Designing a minibinder against a Micromonospora anti-sigma factor antagonist

The target is an anti-sigma factor antagonist from an unclassified Micromonospora, and the sequence used may be just one domain of the protein. The site combines helices and loops, with small and hydrophobic side chains lying among charged ones, several of them arginines.

Target sequence: MGQHGDRLHIQLDVRDEMTEVRVVGEIDVASVGELRAALWAAPARPVLRVDLSGVRLLSAAGVRTLLAARLRVRARGGELVLADPDPVVARVLRVTGVHRVVPVQVGGVPAACRRSDLVACA

Starting binder, 64 residues: MSKKEELRELYEKLEKLLEQVKGNPKKKRFLKNMIDILADEELREDRDGIDIKGFWEFVQEELQ

Predicted starting complex, target first:
Amino acid sequence: MGQHGDRLHIQLDVRDEMTEVRVVGEIDVASVGELRAALWAAPARPVLRVDLSGVRLLSAAGVRTLLAARLRVRARGGELVLADPDPVVARVLRVTGVHRVVPVQVGGVPAACRRSDLVACA
Amino acid sequence: MSKKEELRELYEKLEKLLEQVKGNPKKKRFLKNMIDILADEELREDRDGIDIKGFWEFVQEELQ
Repeated sequence: MGQHGDRLHIQLDVRDEMTEVRVVGEIDVASVGELRAALWAAPARPVLRVDLSGVRLLSAAGVRTLLAARLRVRARGGELVLADPDPVVARVLRVTGVHRVVPVQVGGVPAACRRSDLVACA
Repeated sequence: MSKKEELRELYEKLEKLLEQVKGNPKKKRFLKNMIDILADEELREDRDGIDIKGFWEFVQEELQ
């Protein structure tokens, strides 16, 4: 039964061309360490995809962690992609400017927004 | 200079709103989260920075 800020579940699915990180819960100061650990543990792949569909809250610490992960992934030759944020989280990503530097896939978006050039490199 | 002044004004508006939403835990948590985002120096300096107008509009809509 919910305790503030410490219920975050993360699953890594490592593939040849992509690592997907599924995140469920609230990303806040108390839980962001788990997100950081997962993103930093992900092996270098052409794409690191973070599925945000289960995220109910995205704090400043979470936004900062995603931006830092982007820089690290790009330094290693990859690309960070965020997927399926709910409407409120999507607004946070938009007003913080994250949407402009990290590709964000929003559910129901045409194939052109699926970052098809990111998955065509096999 | 105008971006820095605009951010300061936005921050002041949000702190005043925080005082006005006492008694509503959901709005208080939302607003605290937005204030924390605004106060984060790394977020403001990363790329094009925060969309100040969009930020204020989002907060106003959520606190209506």

Every structure and binding outcome here is computed, and none is measured.

The starting binder meets the target with its second and third helices and the loop between them. From helix 2, R29 forms salt bridges with target E26 and D28, N33 hydrogen bonds to the backbone of target L58, and I37, D40, E42 and L43 gather around target A60 and R64. The loop's D51 makes a backbone hydrogen bond with target V95. From helix 3, F55 and F58 rest on the target's valines, and E61 pairs with target R91.

A script chooses the changes. Each candidate is built from, and compared with, the best design so far, called the reference. Residues belong to the binder unless marked as the target's.

1. Here's my read on L43->E: probably no real difference in affinity. In helix 2, L43 lies against target A60, V63 and R64, whereas glutamate finds no lasting partner. The binder shifts: R29 loses its salt bridge to target E26, and N33 trades its hydrogen bond to the backbone of target L58 for one to target R64. The new contacts may compensate for the old. The reference is unchanged.

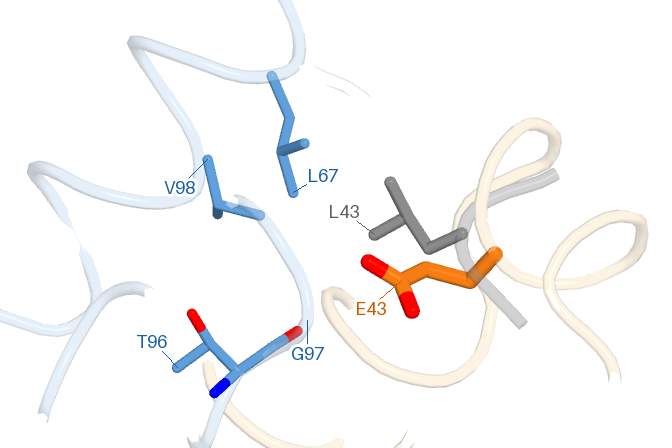
L43->E near target L67, T96, G97 and V98, with the old binder laid onto the new pose and, as in all close-ups, the old side chain gray, the new one orange and target residues blue. Only one of the repeated predictions is pictured each time, with dashes for its possible hydrogen bonds; the discussion ignores those that don't recur across predictions.

2. N33->H is worth a look, because it is predicted to impair binding. This helix 2 asparagine sits against target S59 and hydrogen bonds to the backbone of target L58. With histidine, the binder cannot be placed reliably. A ring may be too bulky to serve where a compact amide meets the target's main chain. N33 stays.

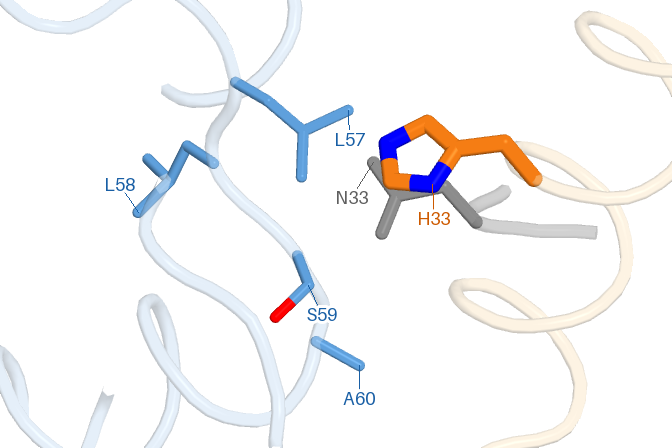
N33->H with target L57, L58, S59 and A60.

3. For the E41->A variant, we'd expect binding to be stronger than the reference's. Neither side chain at this helix 2 position keeps a steady hold on the target, so contacts don't explain the gain. Alanine favors helices, and it removes a negative charge between D40 and E42, which could steady the binder itself. This becomes the reference.

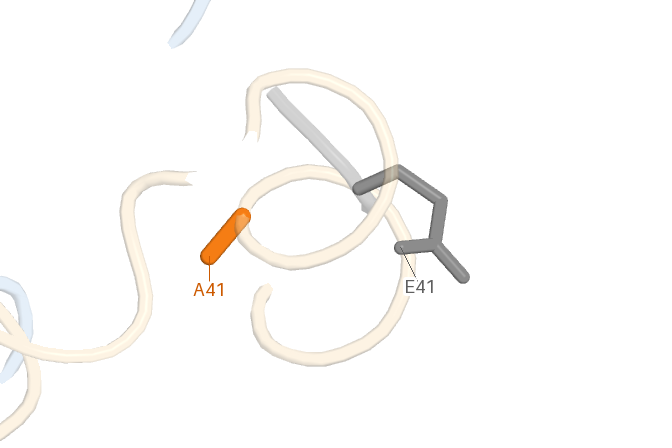
E41->A, with no target residue near enough to be drawn.

4. My read on G54->E is that affinity probably stays about the same. In helix 3, glycine only grazes target R91 and V95. Glutamate forms salt bridges with target R91 and R94 and leans on target V95, while D51 loses its packing against that valine. Exposed salt bridges compete with water, which may be why such a good chemical match adds so little here. The change is not kept.

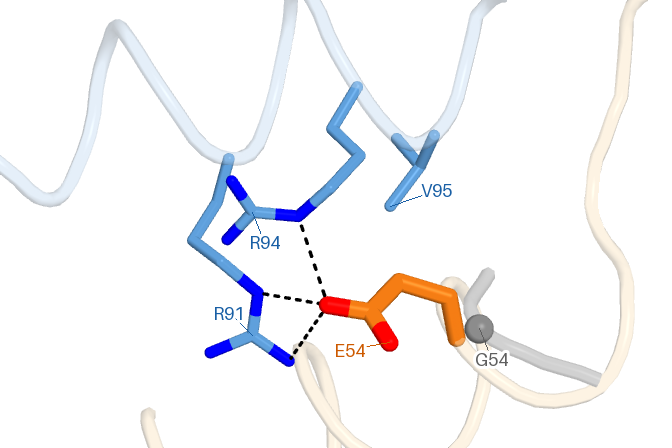
G54->E with target R91, R94 and V95.

5. R44->Q deserves a look, because it is predicted to impair binding severely. R44, in helix 2, only brushes target V63, R64 and L67, yet glutamine leaves the model without a dependable arrangement of the complex. Such light contacts don't account for the loss. The arginine may help organize its acidic neighbors in the binder, and it stays.

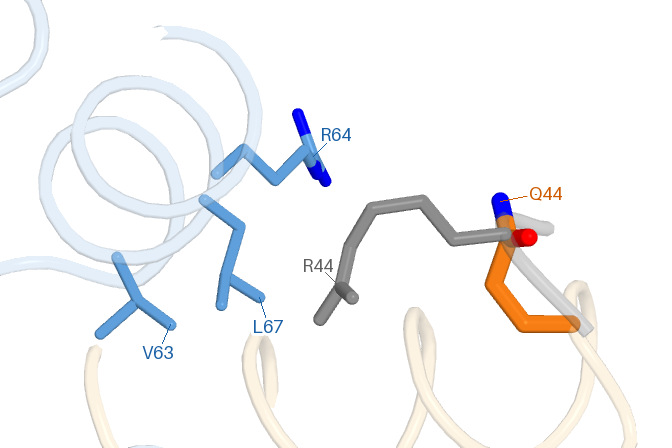
R44->Q with target V63, R64 and L67.

6. With N33->P, we'd expect binding to be far weaker than the reference's. Here N33 hydrogen bonds to the backbone at target L58 and A60, and the proline variant has no trustworthy pose. Proline cannot donate those bonds and also tends to break a helix. Together with the histidine result, this suggests that the small amide suits the spot, and N33 is retained.

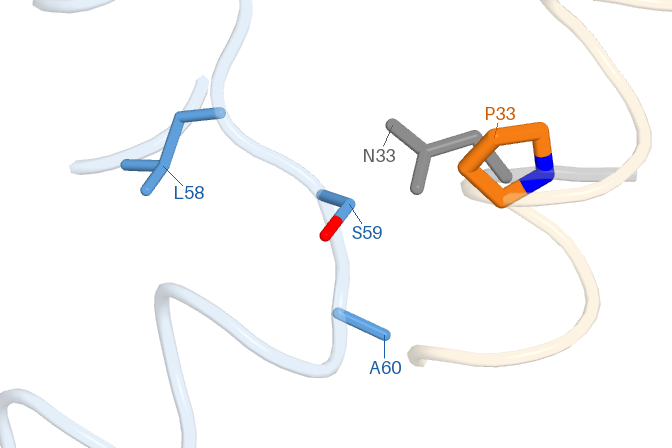
N33->P with target L58, S59 and A60, the variant laid onto the earlier design's pose.

7. Here's my read on F58->L: probably a gain in affinity. The phenylalanine in helix 3 spreads over target V88, R91, V92 and V95, while leucine reaches only target R91 and V92. Elsewhere, M34 now meets target V92, I37 meets target S59, and R44 meets target L67. A smaller hydrophobic group may let the rest of the binder settle more comfortably. This is the new reference.

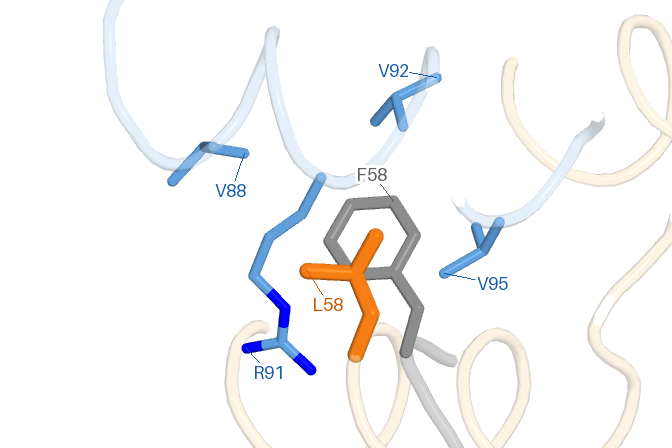
F58->L with target V88, R91, V92 and V95.

8. G49->N with E62->D is worth a look, because the pair is predicted to weaken binding greatly. G49, in the loop, makes a backbone hydrogen bond with target G97, and E62, in helix 3, lies against target V88. The variant cannot be docked with any certainty. Asparagine might disturb the loop, or aspartate might be too short to cover the valine, but their effects cannot be separated. Neither is kept.

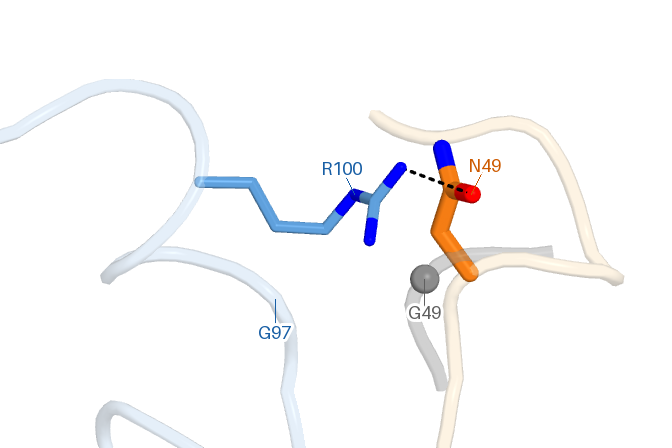
G49->N with target G97 and R100.

9. For L14->T with G54->E, we'd expect stronger binding than the reference's. Position 14, in helix 1, has no steady target contact either way. E54 again bridges to target R91 and R94 and lies against target V95. Meanwhile R29 and N33 gain contact with target L57, and M34 leaves target V92. G54->E alone made no real difference earlier, so the gain could reflect T14, the L58 now in the binder, or a combination. Both changes go forward.

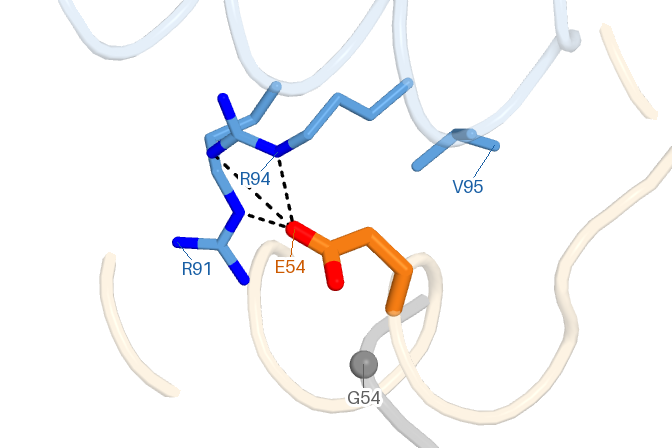
G54->E with target R91, R94 and V95.

10. My read on G49->S with E62->Y is a probable gain in affinity. Like glycine, serine at loop position 49 only skims target V95, T96 and G97, though it also approaches target R100. Tyrosine keeps the contact that E62 makes with target V88, and an aromatic ring is plausibly a better cover for valine than an acid. Neither change can be credited alone, and both join the reference.

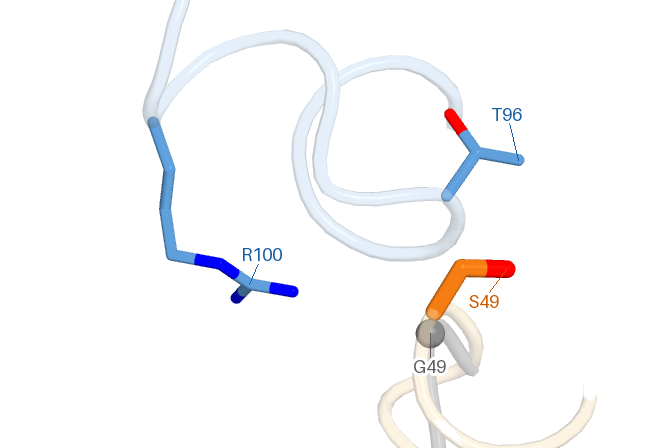
G49->S with target T96 and R100.

11. I50->Y merits a look, because it is predicted to impair binding sharply. The loop's isoleucine makes only glancing contact with target V95. Tyrosine settles against target T96, but I37 loses its own contact with that threonine and R44 leaves target R64. The large ring seems to gain its place at the expense of helix 2. I50 stays.

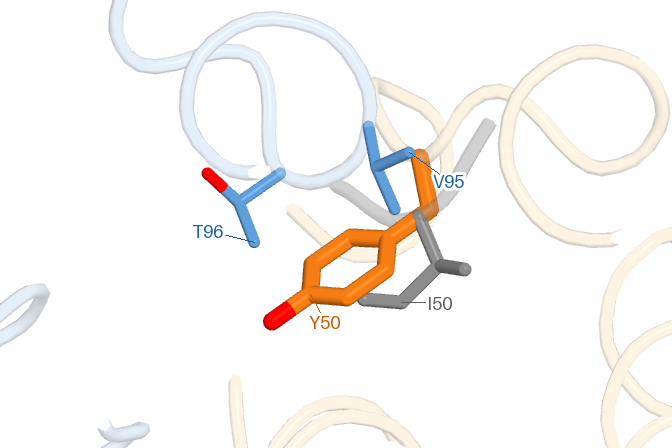
I50->Y with target V95 and T96.

12. For R29->Y with S49->D, we'd expect binding far weaker than the reference's. In helix 2, tyrosine still touches target L57 but replaces the salt bridge to target E26 with hydrogen bonds to target R7 and D28. In the loop, D49 gains a salt bridge to target R100, while F30 loses contact with target V88. Removing a positive charge from beside the target's acids may be costly, or aspartate may strain the loop. Both changes are dropped.

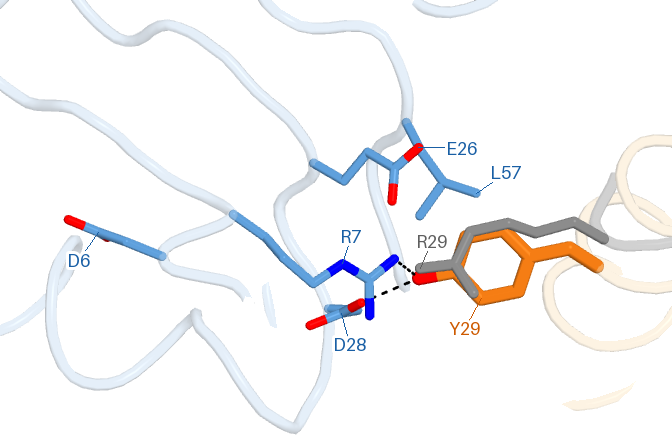
R29->Y with target D6, R7, E26, D28 and L57.

13. Here's my read on L58->F: probably a loss in affinity. Leucine at this point touches only target R91, and phenylalanine again covers target V88, R91, V92 and V95. However, F30 and Y62 both lose target V88, and E54 no longer lies along target R91. This reversal agrees with candidate 7 and suggests that the ring crowds out its neighbors. The binder keeps L58.

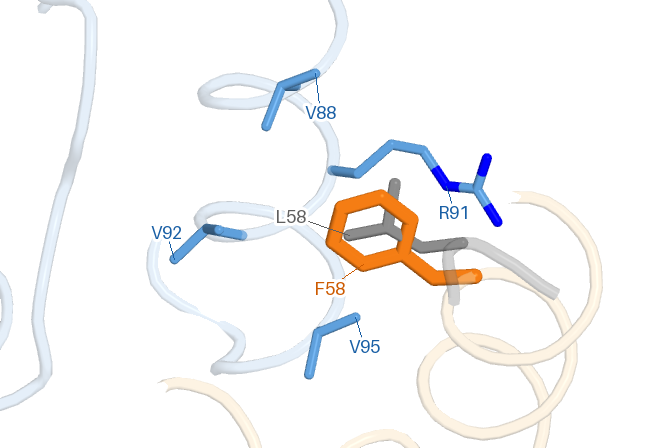
L58->F with target V88, R91, V92 and V95.

14. R29->K with E61->D is worth a look, because the pair is predicted to improve binding. K29 in helix 2 keeps the salt bridge to target E26 and the contact with target L57, and D61 in helix 3 keeps the bridge to target R91. E54 loses its packing against that arginine. Each change preserves charge in a smaller side chain, but the contacts don't explain the gain or show which is responsible. Both enter the reference.

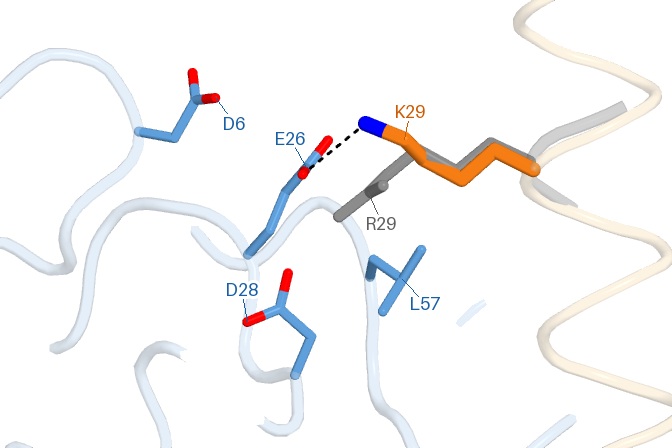
R29->K with target D6, E26, D28 and L57.

15. With R44->H and F55->P, we'd expect much weaker binding than the reference's. R44 lies against target R64 despite their like charges, and F55 covers target V95. No reliable complex emerges for the variant. Proline removes a hydrophobic ring and probably distorts helix 3, but replacing R44 was already damaging by itself, so either change could be responsible. Neither is carried forward.

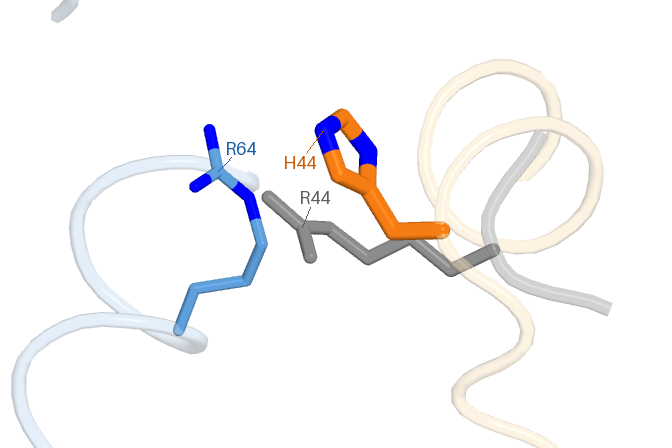
R44->H with target R64.

16. My read on I50->H with L58->W is a probable large loss in affinity. Histidine gives up the loop's faint contacts with target V95 and T96, while tryptophan reaches target V88 as well as R91. The binder shifts, and although K29 gains a bridge to target D28, D40 and R44 lose their packing against target R64. Rings fared poorly at each position separately, so both may contribute. The reference stands.

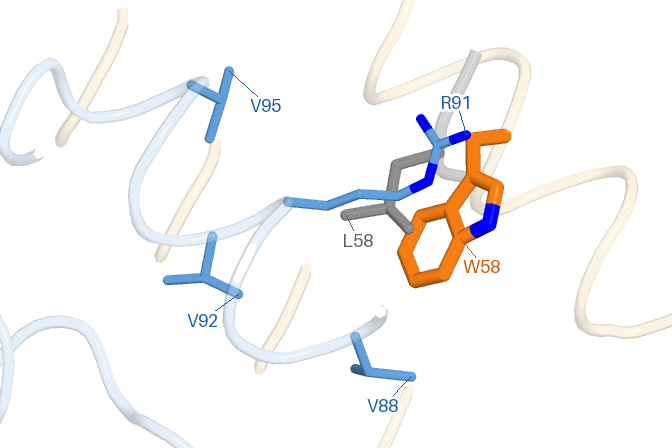
L58->W with target V88, R91, V92 and V95.

17. I52->V with E54->G is worth a look, because the pair is predicted to impair binding. Position 52, in helix 3, has no steady target contact before or after. G54 gives up the salt bridges to target R91 and R94 and only grazes target V95, although L58 gains contact with target V92. The missing bridges are a plausible cause, but E54 alone was neutral earlier, and valine could loosen the binder's own packing. Neither change is kept.

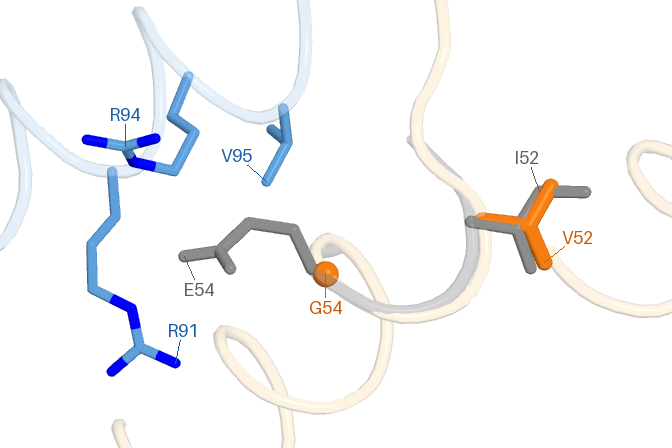
E54->G and I52->V with target R91, R94 and V95.

The best design overall is candidate 14, which is predicted to bind far more strongly than the start and has a confidently modelled interface. It carries L14->T, R29->K, E41->A, G49->S, G54->E, F58->L, E61->D and E62->Y.

Final binder: MSKKEELRELYEKTEKLLEQVKGNPKKKKFLKNMIDILADAELREDRDSIDIKEFWELVQDYLQ

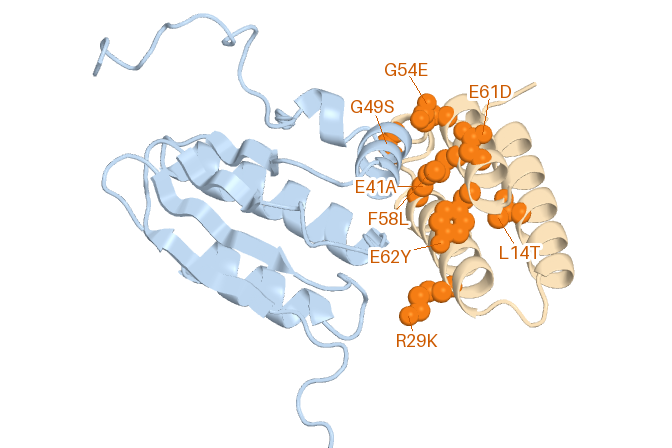
The final complex, with the target pale blue, the binder pale orange and the side chains that differ from the start as orange spheres.

Along helix 2, the predictions favor a positive residue at position 29 facing target E26, and asparagine at 33 to bond with the backbone of target L58. They also favor keeping arginine at 44, despite the nearby target R64, and alanine over glutamate at 41, away from the interface. The final model has I37 against target A60 and T96, and D40 paired with target R64, though neither position was varied.

In the loop and helix 3, the favored designs cover target V88 and V95 with F30, Y62 and F55, keep the backbone bond from D51 to target V95, and meet target R91 and R94 with acids at 54 and 61. Position 58 does better with leucine than with a ring, and the loop fares best with a small residue at 49 and isoleucine at 50. The support for individual choices at 29, 49, 54, 55, 61 and 62 is less certain, since it rests on paired changes.

The predictions argue against prolines in the contact helices, rings at 33, 50 or 58, and extra contacts that displace a neighbor's.